# Nanobody substitutions at the surface of a DUF427 domain-containing protein

This site on a DUF427 domain-containing protein mixes aromatic rings and a proline with acidic and basic side chains. A binder must cover the nonpolar surfaces while leaving nearby charges and backbone groups with water or other hydrogen-bond partners. All structures and binding outcomes here come from computation rather than measurement.

Target sequence: MTVTGKATATFNGKVIAETDKWEVVEGNVYFPPSSTKSEYFTPNDLTTICPWKGTARYYNIEVNGKVEPGAAWYYPECKERAKHIEGYVAFYKTKVNIEADPSPEQEEQKQKVTEARVV

Starting nanobody (VHH, 123 residues): EVQLVESGGGLVKPGGSLRLSCAASGFTISDYTMAWFRQAPGKEREFVSAIYVDGETYYADSVKGRFTISRDNAKNSLYLQMNSLRAEDTAVYYCARREGGPPEFYEDYYFYWGQGTLVTVSS

Computed backbone of the complex, before any changes:
Amino acid sequence: MTVTGKATATFNGKVIAETDKWEVVEGNVYFPPSSTKSEYFTPNDLTTICPWKGTARYYNIEVNGKVEPGAAWYYPECKERAKHIEGYVAFYKTKVNIEADPSPEQEEQKQKVTEARVV
Amino acid sequence: EVQLVESGGGLVKPGGSLRLSCAASGFTISDYTMAWFRQAPGKEREFVSAIYVDGETYYADSVKGRFTISRDNAKNSLYLQMNSLRAEDTAVYYCARREGGPPEFYEDYYFYWGQGTLVTVSS
């Protein structure tokens, strides 16, 4: 689902991606590749396979000497149902701070949430 | 509000069958990867099975061939058919919705969980 507004990814005090238009898939914010600040991203050798999205590739994120291995993923060659996110970058919310205006689906789940959850 | 409510647990003899259900509300179940996890007494919670958005399925090796995950989009519900049950399958079974990234078997990427339903396999 395409969403417009403001979405940011922040790590160690720096904005590493920012966009006014993004995709939401499975509750994850997928940033257009043009919206990421490439100096903070280093590819690694990890891959994982999603049967409907394709093979994920990963980045390490480094800001001011702090490194988070495998904190971002993307699908360089998406299967048909996921073509709209091909090359888009998503982040693990446990590793990178993501702020995004809610999609219509997410409004009840995400609006006005101020509480930490223990999982 | 996202809610997941499991049911269908109980006592069953080894070799028997049981079907677990998970009623989902507050979201459309087919838009997310959904999974079953289980936790046996004194053990860490472990992945059992997942169903992807496109309907493809994935199973832990310990249950492959015996368990079948499915969903009914009209009822917004997830199911686990458990056949050829063994004593080692005794656990609390949890339904979970993934919101984190790959891979599908990392429980840290599931942010919404049901309360669990107990399955006891005993002679």
């Amino acid at each position: 689902m395409t969403v417009t507004g403001k979405a940011t990814a922040t790590f160690n005090g720096k904005v590493i991606a920012e966009t006014d238009k993004w995709e939401v898939v499975e509750g994850n914010v997928y940033f257009p590749p043009s919206s990421t600040k490439s100096e903070y991203f280093t590819p690694n050798d990890l891959t994982t396979i999603c049967p409907w999205k394709g093979t994920a590739r990963y980045y390490n994120i480094e800001v001011n000497g702090k490194v988070e291995p495998g904190a971002a993923w993307y699908y360089p060659e998406c299967k048909e149902r996921a073509k709209h996110i091909e090359g888009y970058v998503a982040f693990y919310k446990t590793k990178v701070n993501i702020e995004a205006d809610p999609s219509p689906e997410q409004e009840e789940q995400k609006q006005k949430v101020t509480e930490a959850r223990v999982v | 509000e996202v809610q997941l409510v499991e049911s269908g647990g109980g006592l069953v003899k080894p070799g028997g069958s049981l079907r677990l259900s998970c009623a989902a509300s507050g979201f459309t179940i087919s838009d997310y990867t959904m999974a079953w996890f289980r936790q046996a007494p004194g053990k860490e919670r472990e992945f059992v099975s997942a169903i992807y958005v496109d309907g493809e399925t994935y199973y832990a090796d310990s249950v492959k061939g015996r368990f079948t995950i499915s969903r009914d989009n009209a009822k917004n519900s997830l199911y686990l058919q458990m056949n050829s049950l063994r004593a080692e399958d005794t656990a609390v079974y949890y339904c979970a919705r993934r919101e984190g990234g790959p891979p599908e078997f990392y429980e840290d990427y599931y942010f919404y969980w049901g309360q669990g339903t107990l399955v006891t396999v005993s002679s």

Numbering is sequential along each chain, not by an antibody scheme. Every substitution is in the binder, and each mutant is compared with the template, the best design so far.

## 1. p.Pro103Gly/p.Asp108Glu

The binder with p.Pro103Gly/p.Asp108Glu is predicted to outbind the starting template. In CDR3, Pro103 rests against target Thr48, whereas Gly103 has no stable partner, and neither acid at position 108 has one. Binder Pro102 gains packing against target Tyr92, perhaps because a flexible neighbor lets it settle, although neither substitution is tested alone. Both carry forward.

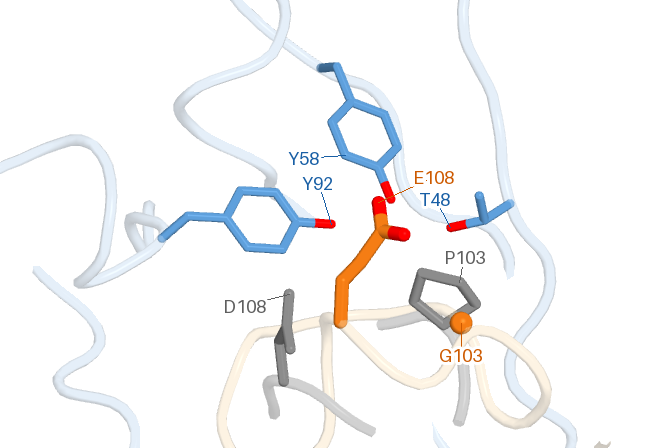
Substitutions p.Pro103Gly/p.Asp108Glu, with old side chains gray, new ones orange, and target Thr48, Tyr58 and Tyr92 blue. In every panel, a dashed line is a polar contact in that particular model; the text goes by what most predictions agree on, which may be fewer bonds.

## 2. p.Glu99Asn/p.Tyr110Phe

For the p.Glu99Asn/p.Tyr110Phe mutant, predicted binding is stronger than the template's. CDR3 Glu99 lies against target Gly27, makes a backbone hydrogen bond to Asn28 and forms a salt bridge with Lys93. The shorter, neutral Asn99 only grazes this region, and neither ring at binder position 110 makes a lasting contact. These contacts do not explain the gain. Both substitutions enter the template.

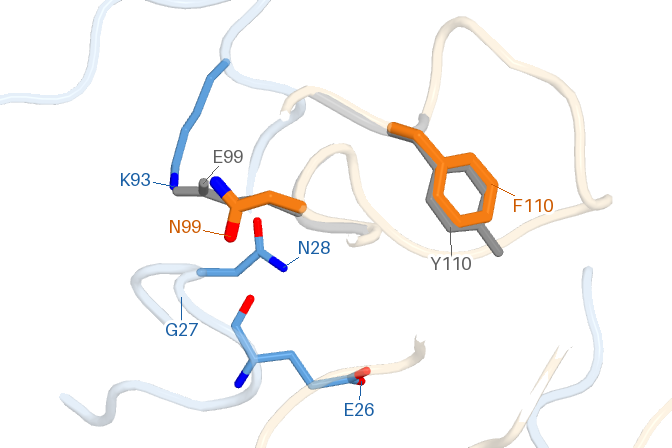
Substitutions p.Glu99Asn/p.Tyr110Phe with target Glu26, Gly27, Asn28 and Lys93.

## 3. p.Asp54Arg/p.Pro102Ala

Mutant p.Asp54Arg/p.Pro102Ala gives a large loss of predicted affinity. In the template, CDR2 Asp54 touches target Trp52, while CDR3 Pro102 sits against target Trp73 and Tyr92, with a backbone hydrogen bond to the latter. The mutant cannot be placed reliably. Alanine gives up proline's ring and arginine adds bulk of opposite charge, so either could be responsible. The template stands.

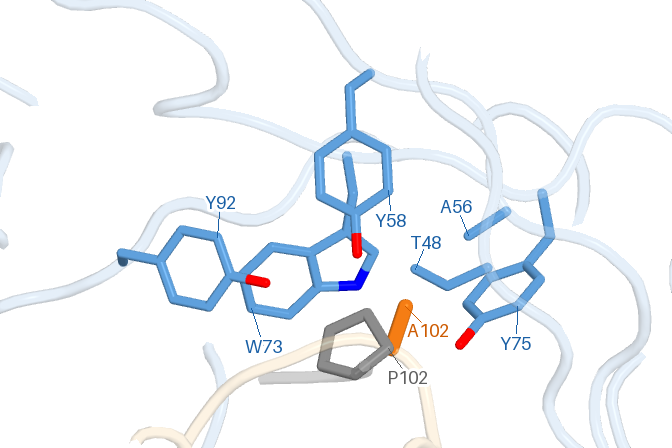
Substitution p.Pro102Ala with target residues including Trp73, Tyr75 and Tyr92.

## 4. p.Val53Trp

The binder with p.Val53Trp is predicted to underperform the template by a wide margin. CDR2 Val53 fits against target Glu26 and Trp52, and the tryptophan mutant has no dependable binding geometry. A space that suits a compact, branched side chain probably cannot hold an indole. Valine stays.

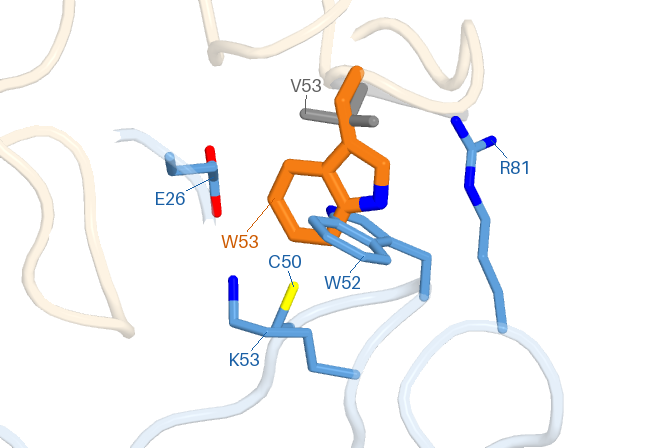
The p.Val53Trp mutant laid onto the template's pose, with target residues including Glu26, Trp52 and Arg81.

## 5. p.Tyr32Met/p.Tyr52Phe

With p.Tyr32Met/p.Tyr52Phe, modelled binding is far weaker than the template's. CDR1 Tyr32 covers target Glu26 and Gly27, and CDR2 Tyr52 covers target Pro51 and Trp52. The mutant's placement is uncertain. Position 32 loses an aromatic ring and both positions lose a hydroxyl, but these effects cannot be separated. Both tyrosines remain.

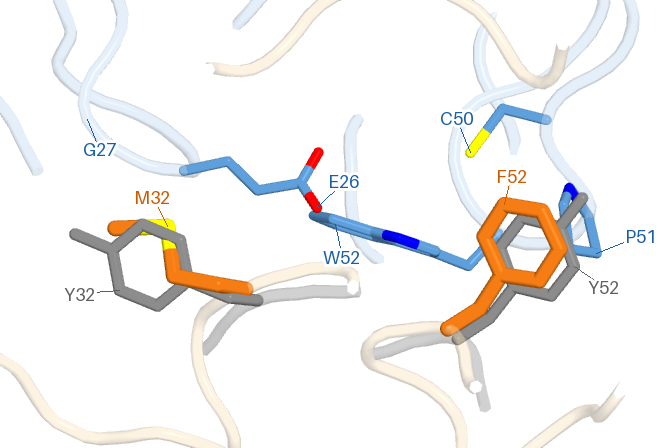
Substitutions p.Tyr32Met/p.Tyr52Phe with target Glu26, Gly27, Cys50, Pro51 and Trp52.

## 6. p.Glu56Val

Mutant p.Glu56Val leaves predicted affinity about level with the template's. Glutamate and valine at this CDR2 position both touch target Pro51, suggesting that the contact needs carbon surface more than charge. Binder Tyr52 gains contact with target Cys50, and binder Asp54 with Pro51, without clear benefit. The template keeps Glu56.

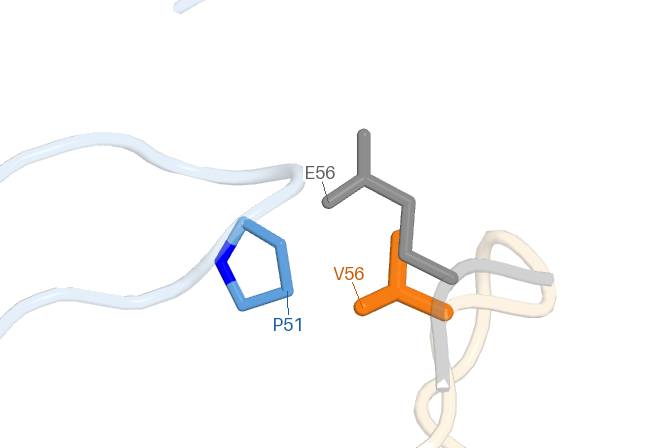
Substitution p.Glu56Val with target Pro51.

## 7. p.Gly100Thr

The binder with p.Gly100Thr is predicted to outbind the template. CDR3 Gly100 only brushes target Tyr92, whereas Thr100 presses against target Lys93 and hydrogen-bonds to its backbone. Threonine's pairing of a methyl and a hydroxyl plausibly suits this double role.

Binder Asn99 also gains a backbone hydrogen bond to Lys93, and binder Arg98 forms a salt bridge with target Glu26 while approaching the like charge of target Lys53. Backbone hydrogen bonds from binder Thr33 to target Glu26 and from binder Pro102 to target Tyr92 are lost. This mutant becomes the template.

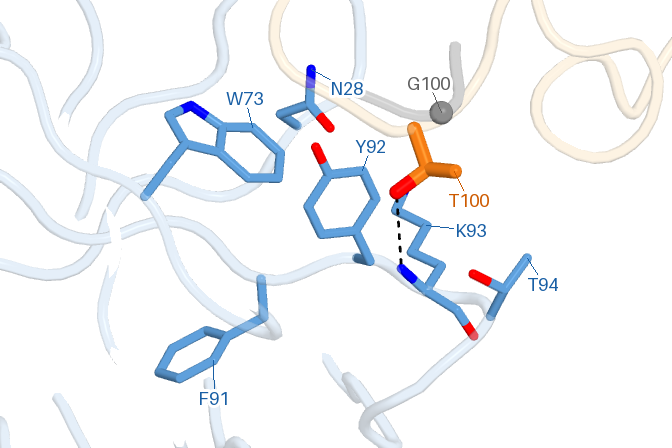
Substitution p.Gly100Thr with target residues including Tyr92, Lys93 and Thr94.

## 8. p.Thr100Pro

For the p.Thr100Pro mutant, computed binding is far weaker than the template's. Thr100 grips target Lys93, but no reliable complex emerges with proline. Glycine also lacks a hydroxyl yet is tolerated here, so proline's constrained backbone or missing amide hydrogen is the likelier cause. Threonine stays.

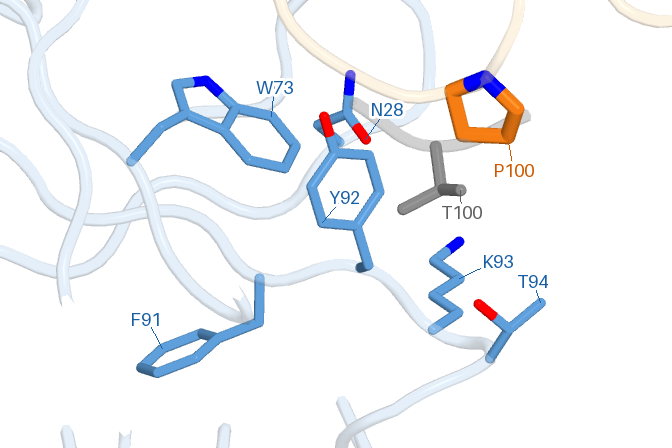
Substitution p.Thr100Pro with target residues including Asn28, Tyr92 and Lys93.

## 9. p.Val53Trp

Mutant p.Val53Trp, now built on the Thr100 template, shows a large drop in predicted affinity. Binder Val53 still meets target Glu26 and Trp52, and tryptophan again leaves the complex undefined. The repeat suggests a local size limit that the change in CDR3 does not relieve. The template is unchanged.

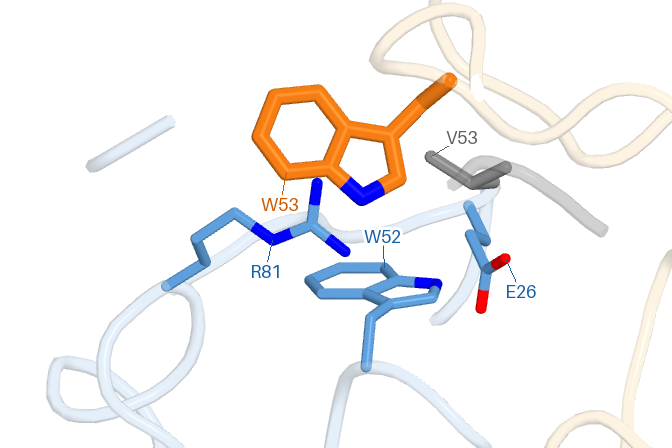
Substitution p.Val53Trp with target Glu26, Trp52 and Arg81.

## 10. p.Asn99Leu/p.Thr100Pro

The binder with p.Asn99Leu/p.Thr100Pro is predicted to fall far short of the template. Both original CDR3 residues hydrogen-bond with target Lys93, while the mutant's contacts cannot be assigned with confidence. Pro100 alone is enough for a large loss, so the result says little about leucine. Neither is kept.

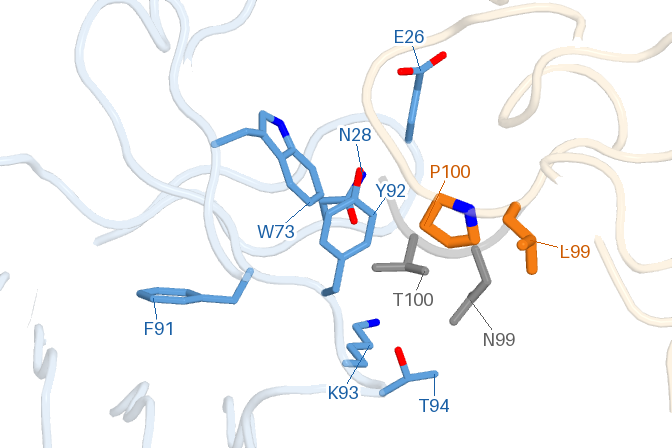
Substitutions p.Asn99Leu/p.Thr100Pro with target residues including Glu26, Asn28 and Lys93.

## 11. p.Phe27Leu/p.Arg98His

With p.Phe27Leu/p.Arg98His, expected binding is much weaker than the template's. CDR3 Arg98 pairs with target Glu26, which the shorter, mostly neutral histidine may be unable to do. CDR1 Phe27 has no persistent target contact but could support its loop's shape. Without a trustworthy model of the mutant complex or separate substitutions, the cause remains open. The template stands.

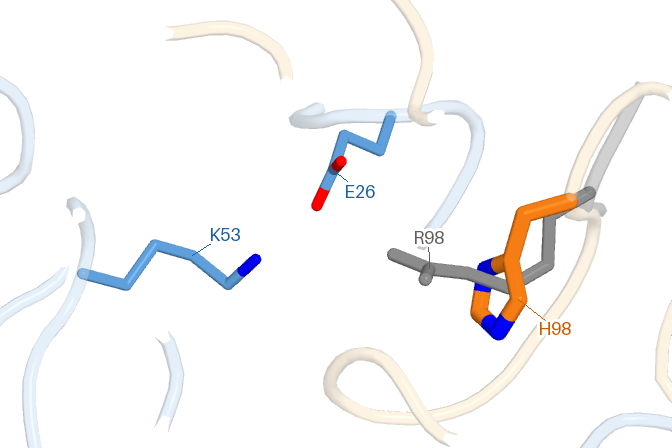
Substitution p.Arg98His with target Glu26 and Lys53.

## 12. p.Thr100Pro/p.Phe111Asp

Mutant p.Thr100Pro/p.Phe111Asp brings a steep loss of predicted affinity. In the template's CDR3, Thr100 engages target Lys93, and Phe111 lies against Lys93 and Thr94. The mutant finds no convincing orientation. Aspartate removes a broad nonpolar surface, but Pro100 could account for the loss by itself. Neither carries forward.

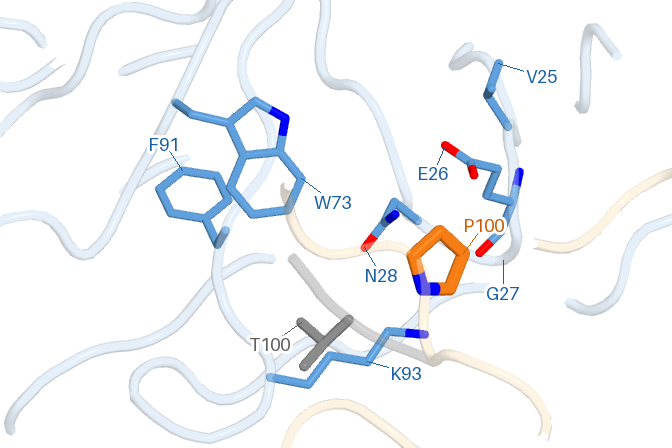
Substitution p.Thr100Pro, with the mutant laid onto the template's pose and target residues including Asn28, Phe91 and Lys93.

## 13. p.Asn99Glu/p.Tyr109Ser

The binder with p.Asn99Glu/p.Tyr109Ser is predicted to underperform the template greatly. In CDR3, Asn99's backbone hydrogen bond to target Lys93 gives way to glancing contacts, without the salt bridge that Glu99 makes in the starting design. Tyr109 covers target Tyr92 and Thr94, whereas the small Ser109 holds neither.

Binder Thr100 gains packing against target Tyr92, and binder Pro102 against target Ala56 and Tyr75, evidently without compensating. Either substitution may contribute, and neither is kept.

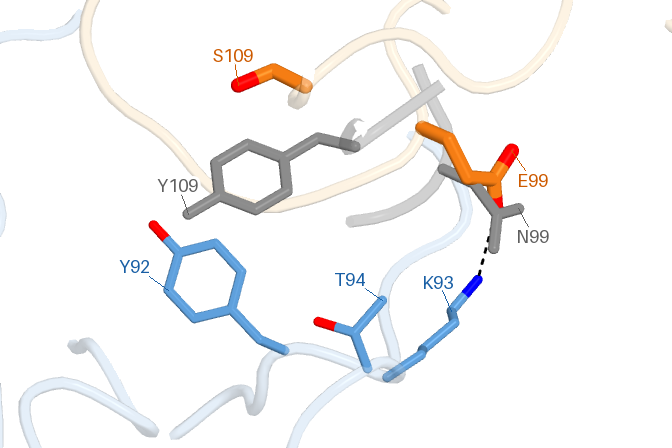
Substitutions p.Asn99Glu/p.Tyr109Ser with target Tyr92, Lys93 and Thr94.

## 14. p.Pro102Trp/p.Tyr109Asn

For the p.Pro102Trp/p.Tyr109Asn mutant, modelled binding is far weaker than the template's. CDR3 Pro102 nestles against target Trp73 and Tyr92, with backbone hydrogen bonds to Lys53 and Tyr75, while binder Tyr109 covers target Tyr92 and Thr94. The mutant's binding mode is unresolved. Tryptophan may crowd the aromatic patch, and asparagine may cover too little of it. The template stands.

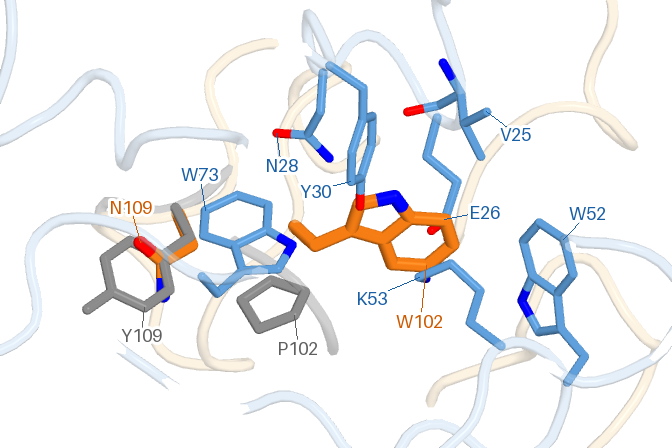
The p.Pro102Trp/p.Tyr109Asn mutant laid onto the template's pose, with target residues including Trp52, Lys53 and Trp73.

## 15. p.Glu104Phe

Mutant p.Glu104Phe yields a gain in predicted affinity. CDR3 Glu104 touches and hydrogen-bonds to target Tyr92, yet Phe104 has no stable target contact, so the benefit is probably indirect. Binder Pro102 gains packing against target Tyr75 and trades its backbone hydrogen bonds to Lys53 and Tyr75 for one to Tyr92. Binder Thr33 regains its backbone hydrogen bond to target Glu26, while binder Arg98 loses its salt bridge. The substitution is kept.

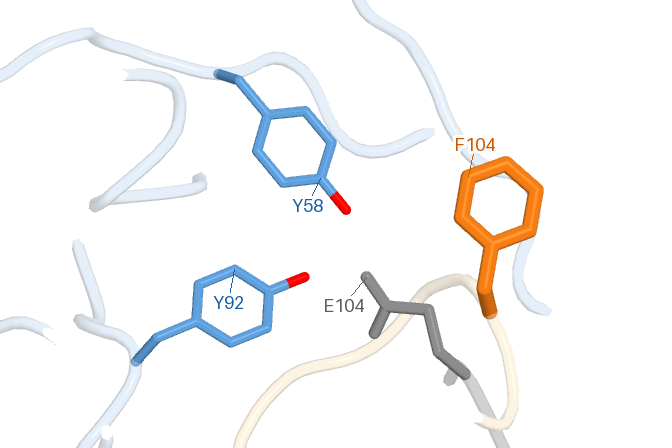
Substitution p.Glu104Phe with target Tyr58 and Tyr92.

## The resulting design and the target's preferences

The best design combines p.Glu99Asn/p.Gly100Thr/p.Pro103Gly/p.Glu104Phe/p.Asp108Glu/p.Tyr110Phe. Its predicted binding is far better than the starting nanobody's, and its interface is confidently modelled.

Final sequence: EVQLVESGGGLVKPGGSLRLSCAASGFTISDYTMAWFRQAPGKEREFVSAIYVDGETYYADSVKGRFTISRDNAKNSLYLQMNSLRAEDTAVYYCARRNTGPGFFYEEYFFYWGQGTLVTVSS

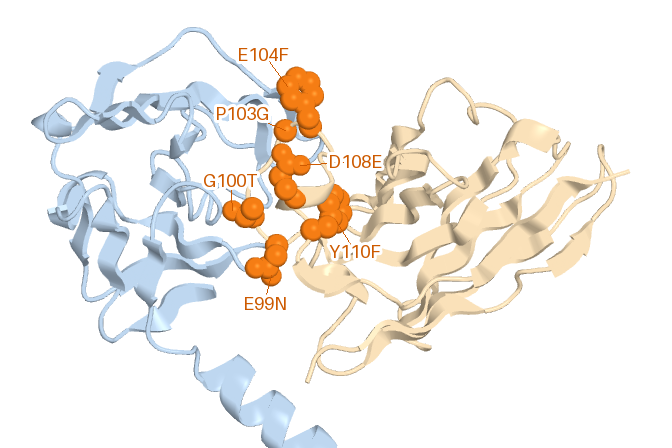
The final complex, with the target pale blue, the binder pale orange and side chains that differ from the start as orange spheres.

In CDR3, the predictions favor a small hydrogen-bonding side chain, Thr100, against target Lys93, and a compact ring, Pro102, against target Trp73, Tyr75 and Tyr92. Backbone hydrogen bonds link binder Asn99 and Gly101 to target Lys93 and Asn28, respectively. The binder's aromatic Tyr109 and Phe111 cover target Tyr92 through Thr94. Phenylalanine is preferred over glutamate at binder position 104, despite lacking a steady contact.

In CDR1 and CDR2, the favored design holds target Glu26 with aromatic Tyr32 and hydrogen-bonding Thr33, and meets target Pro51 and Trp52 with Tyr52, a compact Val53 and Asp54. Binder position 56 accepts glutamate or valine.

The predictions argue most clearly against tryptophan at binder position 53 and proline at 100. They also favor keeping the rings at 32, 102 and 109, although that evidence comes only from paired substitutions.